# Pairing a minibinder with a strand edge of RimP

An exposed β-strand offers backbone hydrogen bonds to any partner that can line up beside it, but the partner's side chains must then suit whatever lies on either face of the sheet. Here that meant a helix bearing both hydrophobic and charged residues on one side, and more charged residues on the other. The target was ribosome maturation factor RimP from unclassified Ignavibacteria, and the binder was a 71-residue miniprotein.

Target sequence: MQLVEKKIVNITKAIIDQNGLLLIDFIFRGFHNSTVIEVYVDGEKGVSVEDCAKVSREINELIEAENLIESAYRLEVSSPGVDKPLVFLKQFTKHINRNFDLQLAEESGTNKKVVGKLLAVEGENLIFLIHQKEVVVPFNKIKKAKVIISFS

Starting binder sequence: MKKKLIFIVELSPDGYAAVTPLIEDEETGKLERSTDIPIRVFLIRNPEEAEKLEEKLRRLGAEEIEIELRR

The two are predicted to dock like this:
């Protein structure tokens, strides 16, 4: 991780935290003497376009004020789509009744792939409907959780 | 029953574009923000980026693109 990238990810995280939001992913890459920064943000109850715009302006203001990038750069601030796995327990509640692709840790050290419908979040536990049975899944057993595309 | 994908593009005087995906139920006319497709906010630095934005949204399946100017 470049020194510049580390500084920008740190200010990005601080700004997102101050706005009561969650940093889901941060991507920093070069292209022909230009830099692309992609920031994915979410919230416990979702994230609005106004949230993304505020975060975008605050990040850009600090990059410019501190002259952190000498080359041309582009900053994109986005909400997560279905392609971004959930990272935080706080993200699950808004997806109650959605189907998930899950990778669960097993005692053997292998991962189990399963599809389940999220019924509830109770403390650190998630209640999924798997094969017509309610299954309690501790959050710390979830290695990956991705919402399956909804249909009309 | 087909749902219509609409992008709302809000352009600000300071050059920011905010793109919100909406799904319209063609039977009821109800509009809902799509959570499956990301909201995107970025700075448009030159006219080529603006032209490419419309093309990109059409490739994502946009049936309608509404552009709003902010004061």
């Amino acid at each position: 991780m470049q020194l510049v990238e580390k500084k920008i990810v740190n200010i990005t995280k601080a700004i997102i935290d101050q706005n009561g939001l969650l940093l889901i992913d941060f991507i920093f890459r070069g292209f022909h003497n230009s830099t692309v920064i992609e920031v994915y943000v979410d919230g416990e109850k979702g994230v609005s376009v106004e949230d993304c715009a505020k975060v975008s302006r605050e990040i850009n203001e600090l990059i410019e004020a501190e002259n952190l990038i000498e080359s041309a750069y582009r900053l994109e601030v986005s909400s997560p789509g279905v392609d971004k796995p959930l990272v935080f327990l706080k993200q699950f509640t808004k997806h109650i009744n959605r189907n998930f692709d899950l990778q669960l840790a097993e005692e053997s050290g292998t991962n189990k792939k399963v599809v389940g419908k999220l019924l509830a979040v109770e403390g650190e536990n998630l209640i999924f409907l798997i094969h017509q049975k309610e299954v309690v899944v501790p959050f710390n057993k979830i290695k990956k959780a991705k919402v399956i595309i909804s249909f009309s | 029953m087909k749902k219509k994908l609409i992008f709302i593009v809000e352009l600000s005087p300071d050059g920011y574009a905010a793109v919100t995906p909406l799904i319209e139920d063609e039977e009821t006319g109800k509009l809902e923000r799509s959570t499956d497709i990301p909201i995107r906010v970025f700075l448009i630095r030159n006219p080529e980026e603006a032209e490419k934005l419309e093309e990109k949204l059409r490739r994502l399946g946009a049936e309608e693109i509404e552009i709003e100017l902010r004061r």

All structures and binding outcomes were computed, and none was measured. At the start, binder Ile39 and Val41 paired with the backbone of target Ser79 and Val77, while binder Asp14 and Asp36 formed salt bridges with target Arg57 and Arg98. Each design was built on the best so far, called the working design, and compared with it. All mutations were in the binder.

## 1. p.Ile39Val and p.Val41Lys

Carrying p.Ile39Val and p.Val41Lys, the binder was predicted to bind far worse than the starting design. No reliable pose emerged. Binder Ile39, in a loop, had rested on target Ser48, Val49 and Cys52, and binder Val41, in the following strand, on target Cys52 and Ala53. Lysine would bring a charge into that nonpolar patch, a plausible cause, although this design alone could not separate the mutations.

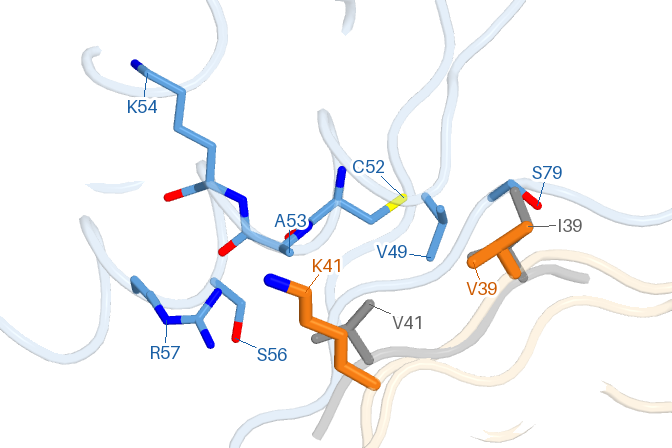
p.Ile39Val and p.Val41Lys laid onto the earlier pose near target Val49, Cys52 and Ala53, with old side chains gray, new ones orange and target residues blue. Each close-up shows one of several predicted models, with close polar atoms joined by dashes; the description keeps to bonds found in a majority of the models.

## 2. p.Ile39Val

On its own, p.Ile39Val rendered the binder more potent in predicted binding, and entered the working design. Valine gave up target Ser48 and Cys52 but kept Val49 and the backbone bonds to Ser79. Binder Leu43 gained backbone pairing with target Leu75, and binder Lys56 a salt bridge with target Glu76, while binder Arg33 lost its bond to target Val47. The shorter side chain may have let the strands pair further along. This result also implicated Lys41 in the previous loss.

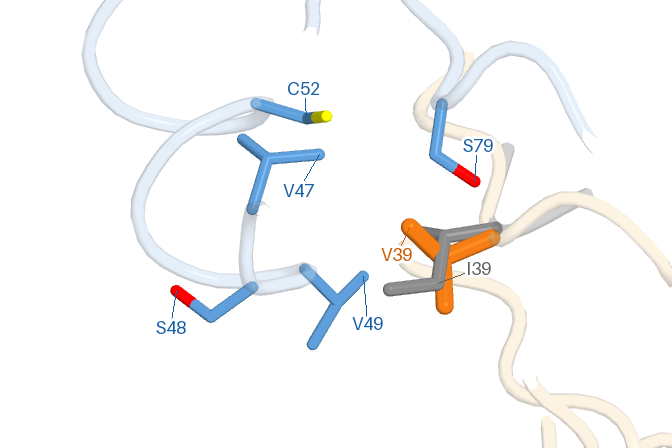
p.Ile39Val beside target Ser48, Val49, Cys52 and Ser79.

## 3. p.Ala18Ser and p.Asp36Asn

Following p.Ala18Ser and p.Asp36Asn, the binder was expected to bind much more weakly, and it could not be placed with confidence. Binder Asp36 had held its loop against target Val82 and Ile149 and formed a salt bridge with Arg98, which neutral asparagine cannot do. Binder Ala18, on a strand, had grazed target Val49, a poor partner for a hydroxyl. Either mutation could have been responsible.

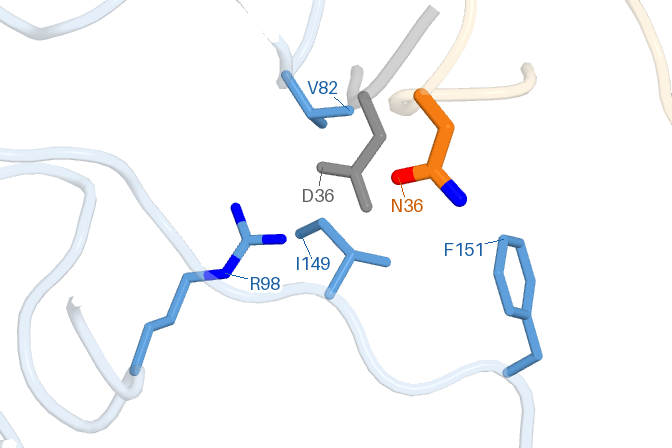
p.Asp36Asn with target Val82, Arg98, Ile149 and Phe151.

## 4. p.Val19Glu and p.Arg45Met

The modelled grip of the p.Val19Glu and p.Arg45Met design was far looser, with no dependable pose. Binder Arg45, in a loop, had formed a salt bridge with target Glu64 and hydrogen bonds with Asn60 and Tyr73. Methionine offers neither the charge nor the side-chain donors. Glutamate meanwhile put a charge at a binder strand position that had lightly touched target Val49, so both mutations were suspect.

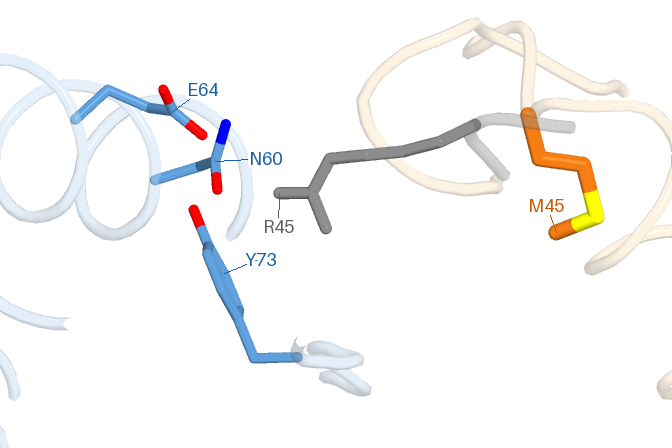
p.Arg45Met laid onto the earlier pose beside target Asn60, Glu64 and Tyr73.

## 5. p.Phe42Val and p.Lys56Gln

With p.Phe42Val and p.Lys56Gln, binding was expected to decrease relative to the working design. Binder Val42, on the pairing strand, still lay against target Glu76, as the larger phenylalanine had. In the binder's helix, Gln56 only brushed target Arg74 and Glu76, and the lysine's salt bridge was gone. The missing charge, the smaller side chain or both may have mattered.

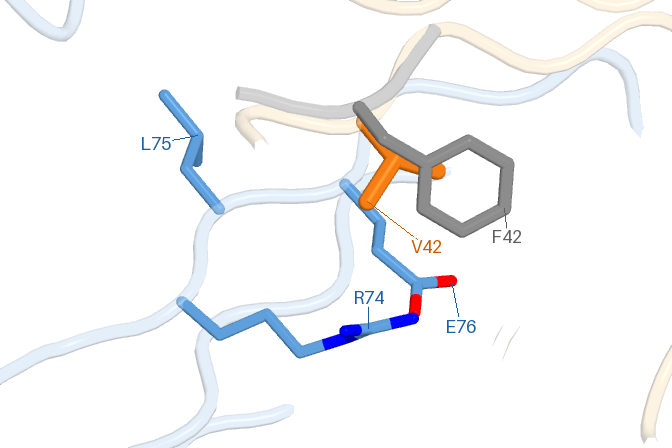
p.Phe42Val beside target Arg74, Leu75 and Glu76.

## 6. p.Val39Ser and p.Lys56Ile

Carrying p.Val39Ser and p.Lys56Ile, the binder was predicted to bind worse than the working design. Binder Ser39 kept the backbone bonds to target Ser79 but offered a small polar group to hydrophobic Val49. Binder Ile56 made no lasting contact, and binder Arg45 lost its bond to the backbone of target Tyr73. Removing Lys56 had again accompanied a decline, suggesting that its salt bridge helped, though it was never changed alone.

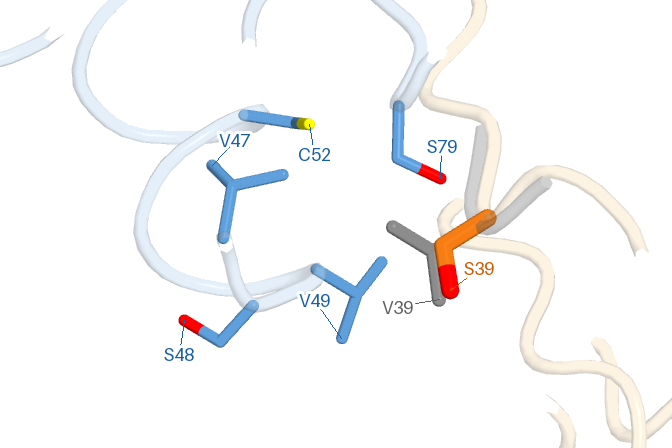
p.Val39Ser near target Val49, Cys52 and Ser79.

## 7. p.Ala18Tyr and p.Ile23Leu

Together, p.Ala18Tyr and p.Ile23Leu rendered the binder more potent in predicted binding, and both were carried forward. Where alanine had hardly reached the target helix, binder Tyr18 covered target Val49 and Ala53 and hydrogen-bonded to Arg57. A ring tipped with a hydroxyl suits a nonpolar patch with a charged rim. Binder Arg70 also gained a salt bridge with target Glu50. Binder strand position 23 made no steady contact before or after, so tyrosine was the likelier contributor, though it was not isolated.

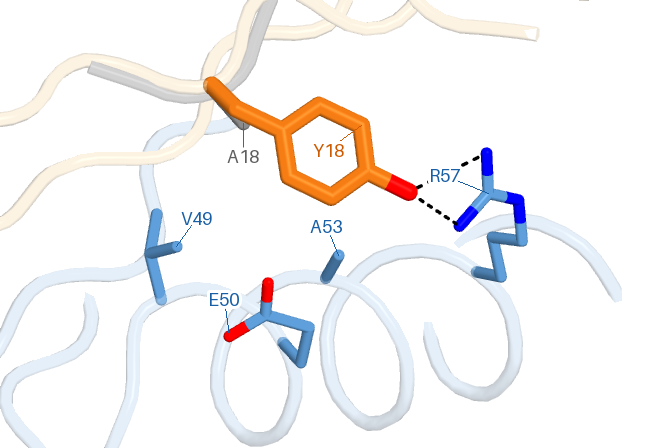
p.Ala18Tyr with target Val49, Glu50, Ala53 and Arg57.

## 8. p.Pro38Ala

Following p.Pro38Ala, the binder was predicted to bind about as strongly as before. Binder Pro38, in a loop, had sat against target Gly81, whereas alanine only skimmed Ser79, Pro80 and Gly81. The ring apparently contributed little, but the working design kept its proline.

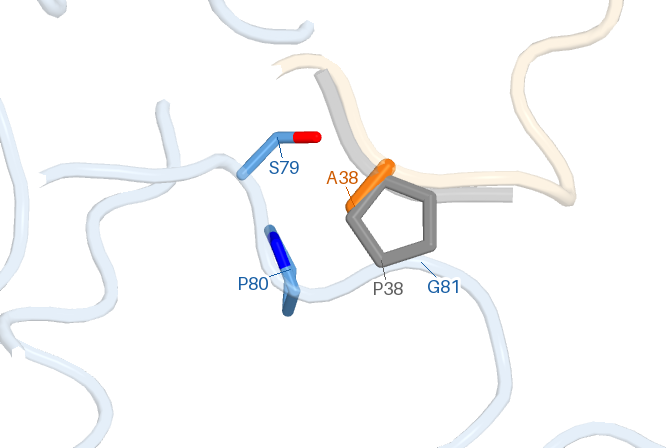
p.Pro38Ala beside target Ser79, Pro80 and Gly81.

## 9. p.Lys52Tyr and p.Glu63Asp

The computed grip of the p.Lys52Tyr and p.Glu63Asp design was tighter, and it became the working design. Binder Lys52, in the helix, had leaned on the similarly charged target Arg74. Tyrosine spread across target Phe31, Val36, Arg74 and Glu76 and hydrogen-bonded to Arg29 and Glu76. This fit to a mixed surface probably outweighed the new proximity of binder Lys56 to target Arg29. Binder loop position 63 had no steady contact either way, although a contribution could not be excluded.

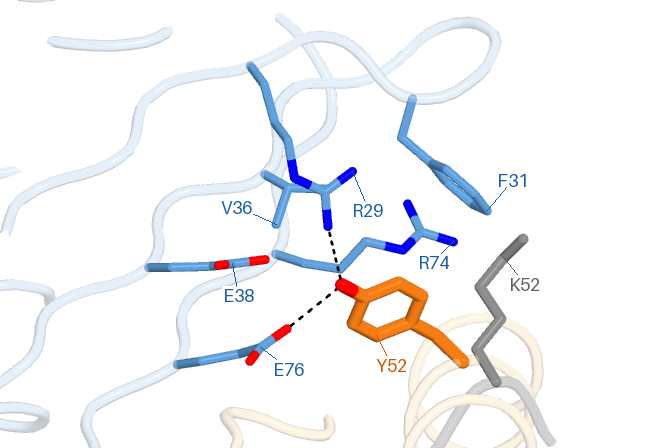
p.Lys52Tyr among target Arg29, Phe31, Val36, Glu38, Arg74 and Glu76.

## 10. p.Ser34Phe

With p.Ser34Phe, binding was expected to fall sharply relative to the working design. Binder Ser34, in a loop, had made no steady contact, while phenylalanine reached target Ile149, Ser150 and Phe151. Elsewhere, binder Leu43 lost its packing on target Leu75, and binder Tyr52 lost target Arg29 and Phe31. The bulky addition may have shifted the binder off its main site, but the contacts did not fully explain so large a loss.

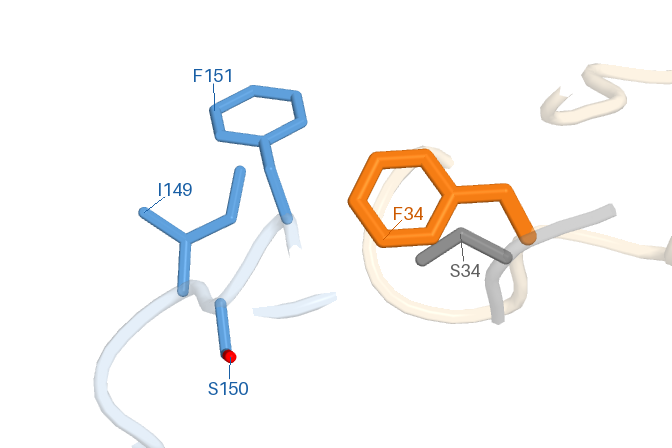
p.Ser34Phe with target Ile149, Ser150 and Phe151.

## 11. p.Ile37Met and p.Glu49Asp

Carrying p.Ile37Met and p.Glu49Asp, the binder was predicted to bind much like the working design, and neither mutation was kept. Binder loop position 37 went from no steady contact to grazing target Ser79 and Gly81. Binder Asp49, in the helix, formed a salt bridge with target Arg74, where glutamate had simply packed, and binder Arg40 formed another with target Glu76. However, binder Tyr52 lost target Phe31 and its hydrogen bond to Glu76, so gains and losses may have cancelled.

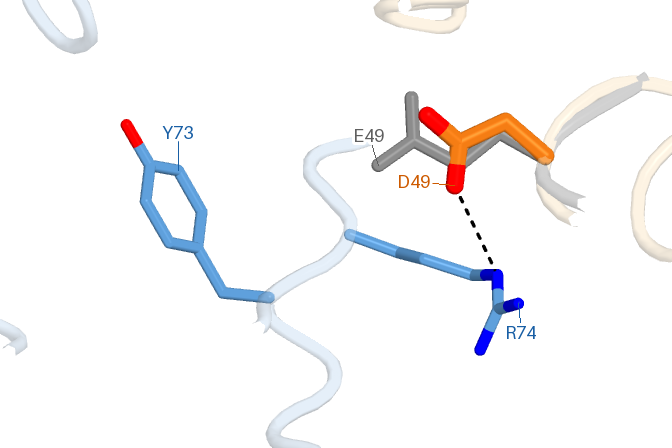
p.Glu49Asp beside target Tyr73 and Arg74.

## 12. p.Pro38Phe and p.Val39Leu

The pair p.Pro38Phe and p.Val39Leu left the binder far less potent in predicted binding. Despite its size, binder Phe38 only brushed target Ser78, Ser79 and Gly81. Binder Leu39 kept target Val49 and Ser79 and added Ser48 and Ser78, but binder Asp36 lost its packing on target Val82, and binder Tyr52 on target Phe31. The loop may have been too crowded, although the share of each mutation was unknown.

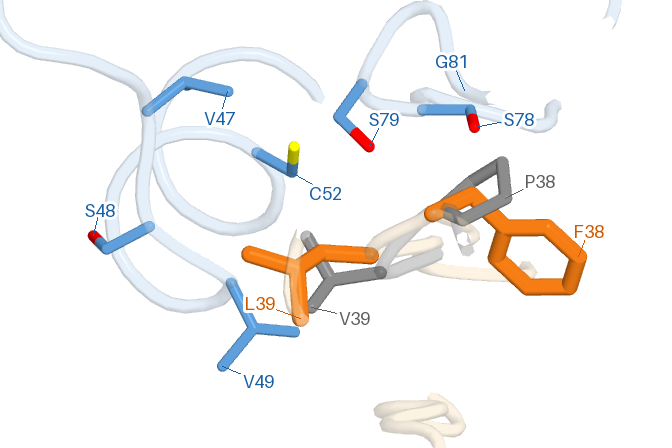
p.Val39Leu and p.Pro38Phe near target Ser48, Val49, Ser78, Ser79 and Gly81.

## 13. p.Tyr16Phe

Following p.Tyr16Phe, the binder was expected to bind about as strongly as before. Both rings at this binder strand position lay against Ser56 and Arg57 of the target helix, so the hydroxyl appeared dispensable. The working design retained tyrosine.

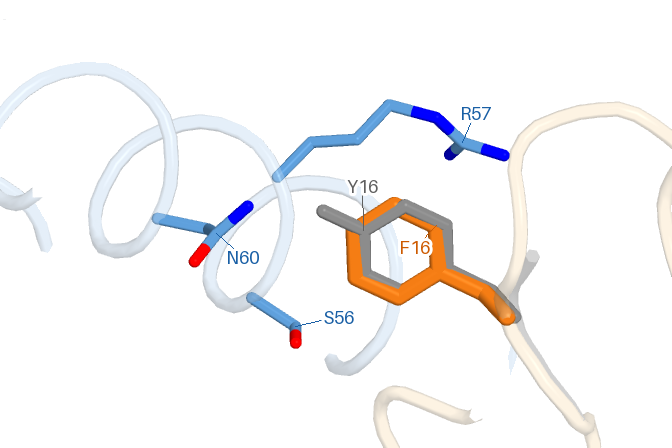
p.Tyr16Phe with target Ser56, Arg57 and Asn60.

## 14. p.Lys2Arg and p.Pro38Ala

The modelled grip of the p.Lys2Arg and p.Pro38Ala design was neither clearly tighter nor looser, and it was not adopted. Binder position 2, near the N-terminus, had no steady contact with either side chain, and Ala38 again skimmed the target loop at Gly81. Binder Tyr52 moved its hydrogen bond from target Glu76 to Glu38, while binder Arg40 paired with target Glu76, apparently an even exchange.

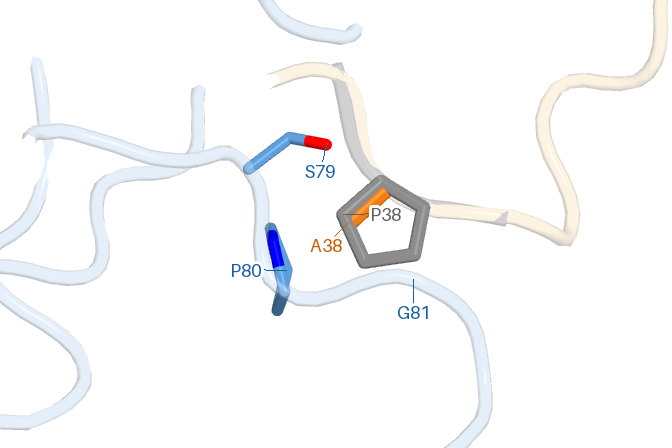
p.Pro38Ala near target Ser79, Pro80 and Gly81.

## 15. p.Tyr16Phe and p.Pro38Ala

With p.Tyr16Phe and p.Pro38Ala combined, binding was expected to stay level with the working design, which remained unchanged. Binder Phe16 kept target Ser56 and Arg57, binder Ala38 had only slight contact around target Gly81, and the same exchange of partners occurred at target Glu76. Mutations that had each been neutral revealed no joint benefit.

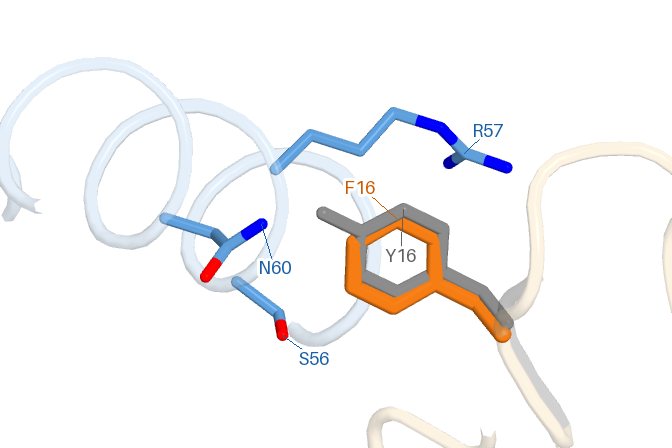
p.Tyr16Phe beside target Ser56, Arg57 and Asn60.

## 16. p.Lys3Glu and p.Leu43Phe

Carrying p.Lys3Glu and p.Leu43Phe, the binder was predicted to bind worse than the working design. Binder Phe43 kept the backbone pairing with target Leu75 but lost leucine's packing on Asn60 and Leu75. Nearby, binder Arg45 lost packing and a hydrogen bond on target Tyr73. The rigid ring probably fitted poorly between the target's helix and strand. Binder strand position 3 had no steady contact, though its charge reversal could also have contributed.

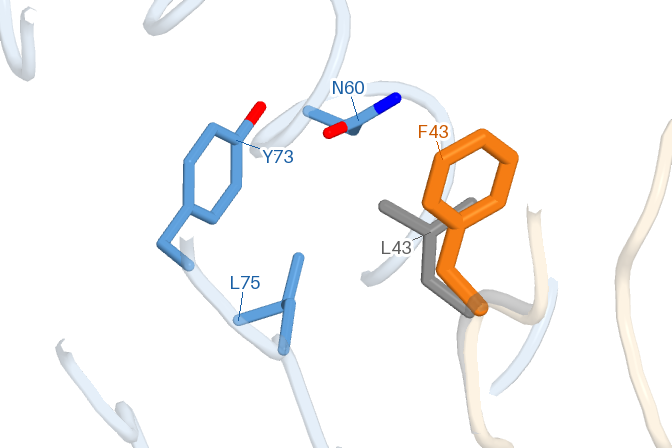
p.Leu43Phe with target Asn60, Tyr73 and Leu75.

## 17. p.Pro38Ala

Alone on the current working design, p.Pro38Ala left the binder about equally potent in predicted binding, and proline stayed. Contact with target Gly81 again became marginal, binder Arg40 paired with target Glu76, and binder Tyr52 turned to target Glu38. That exchange therefore needed neither Arg2 nor Phe16 in the binder.

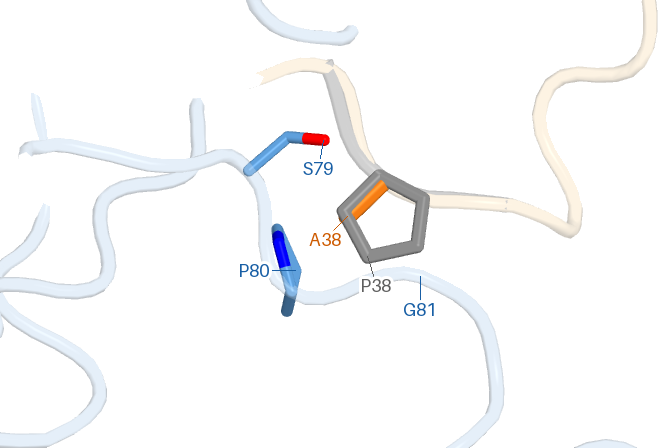
p.Pro38Ala alongside target Ser79, Pro80 and Gly81.

## 18. p.Glu54Ile

Following p.Glu54Ile, the binder was predicted to bind about as strongly as before, and the mutation was not kept. Neither side chain at this position in the binder's helix made steady contact with the target, so the added hydrophobic surface presumably had nothing to cover.

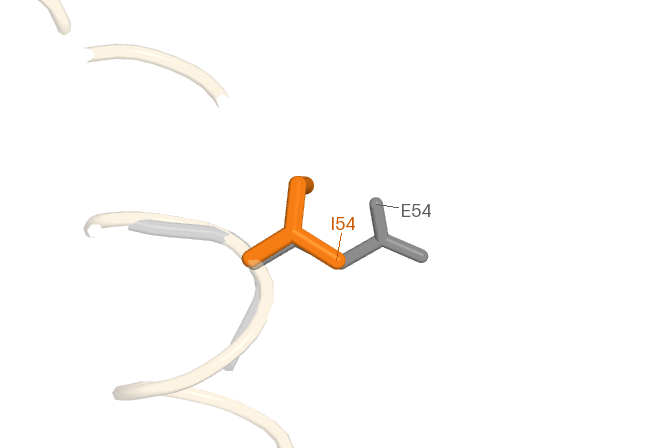
p.Glu54Ile, with no target residue close enough to be drawn.

## What the predictions favored

The best was design 9, which carried p.Ala18Tyr, p.Ile23Leu, p.Ile39Val, p.Lys52Tyr and p.Glu63Asp. It was predicted to bind far better than the starting design, with a confidently modelled interface.

Final binder sequence: MKKKLIFIVELSPDGYAYVTPLLEDEETGKLERSTDIPVRVFLIRNPEEAEYLEEKLRRLGADEIEIELRR

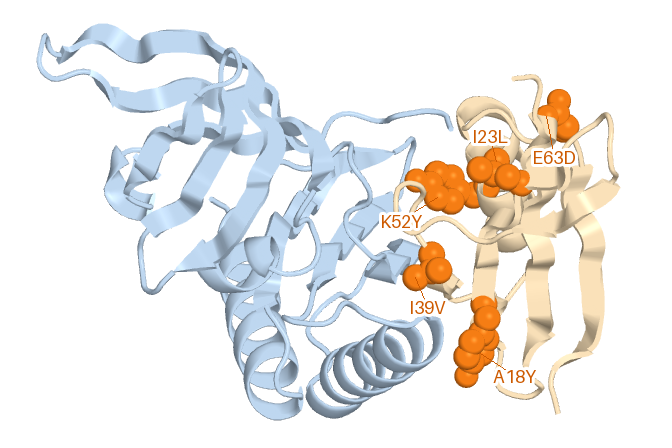
The whole final complex, with the target pale blue, the binder pale orange and side chains that differ from the start as orange spheres.

The predictions favored backbone pairing of binder positions 39, 41 and 43 with target Ser79, Val77 and Leu75, supported by modest aliphatic side chains. Valine outperformed isoleucine at 39, while valine at 41 and leucine at 43 fitted against the target helix. On either side of this strand, the improved designs placed tyrosines where nonpolar surface met charged residues: binder Tyr18 over target Val49, Ala53 and Arg57, and binder Tyr52 over target Phe31, Val36, Arg74 and Glu76.

The predictions also favored keeping binder Asp36 opposite target Arg98, binder Arg45 opposite target Glu64, and binder Lys56 opposite target Glu38 and Glu76, although each was changed only alongside another mutation. Binder position 16 accepted either tyrosine or phenylalanine, and 38 either proline or alanine.

The clearest things to avoid, by these predictions, were lysine at binder position 41 and phenylalanine at 34. Paired mutations also cast doubt on serine or leucine at 39, phenylalanine at 38 or 43, valine at 42, serine at 18 and glutamate at 19. Added bulk looked useful where it covered the surfaces flanking the paired strands and left that pairing undisturbed.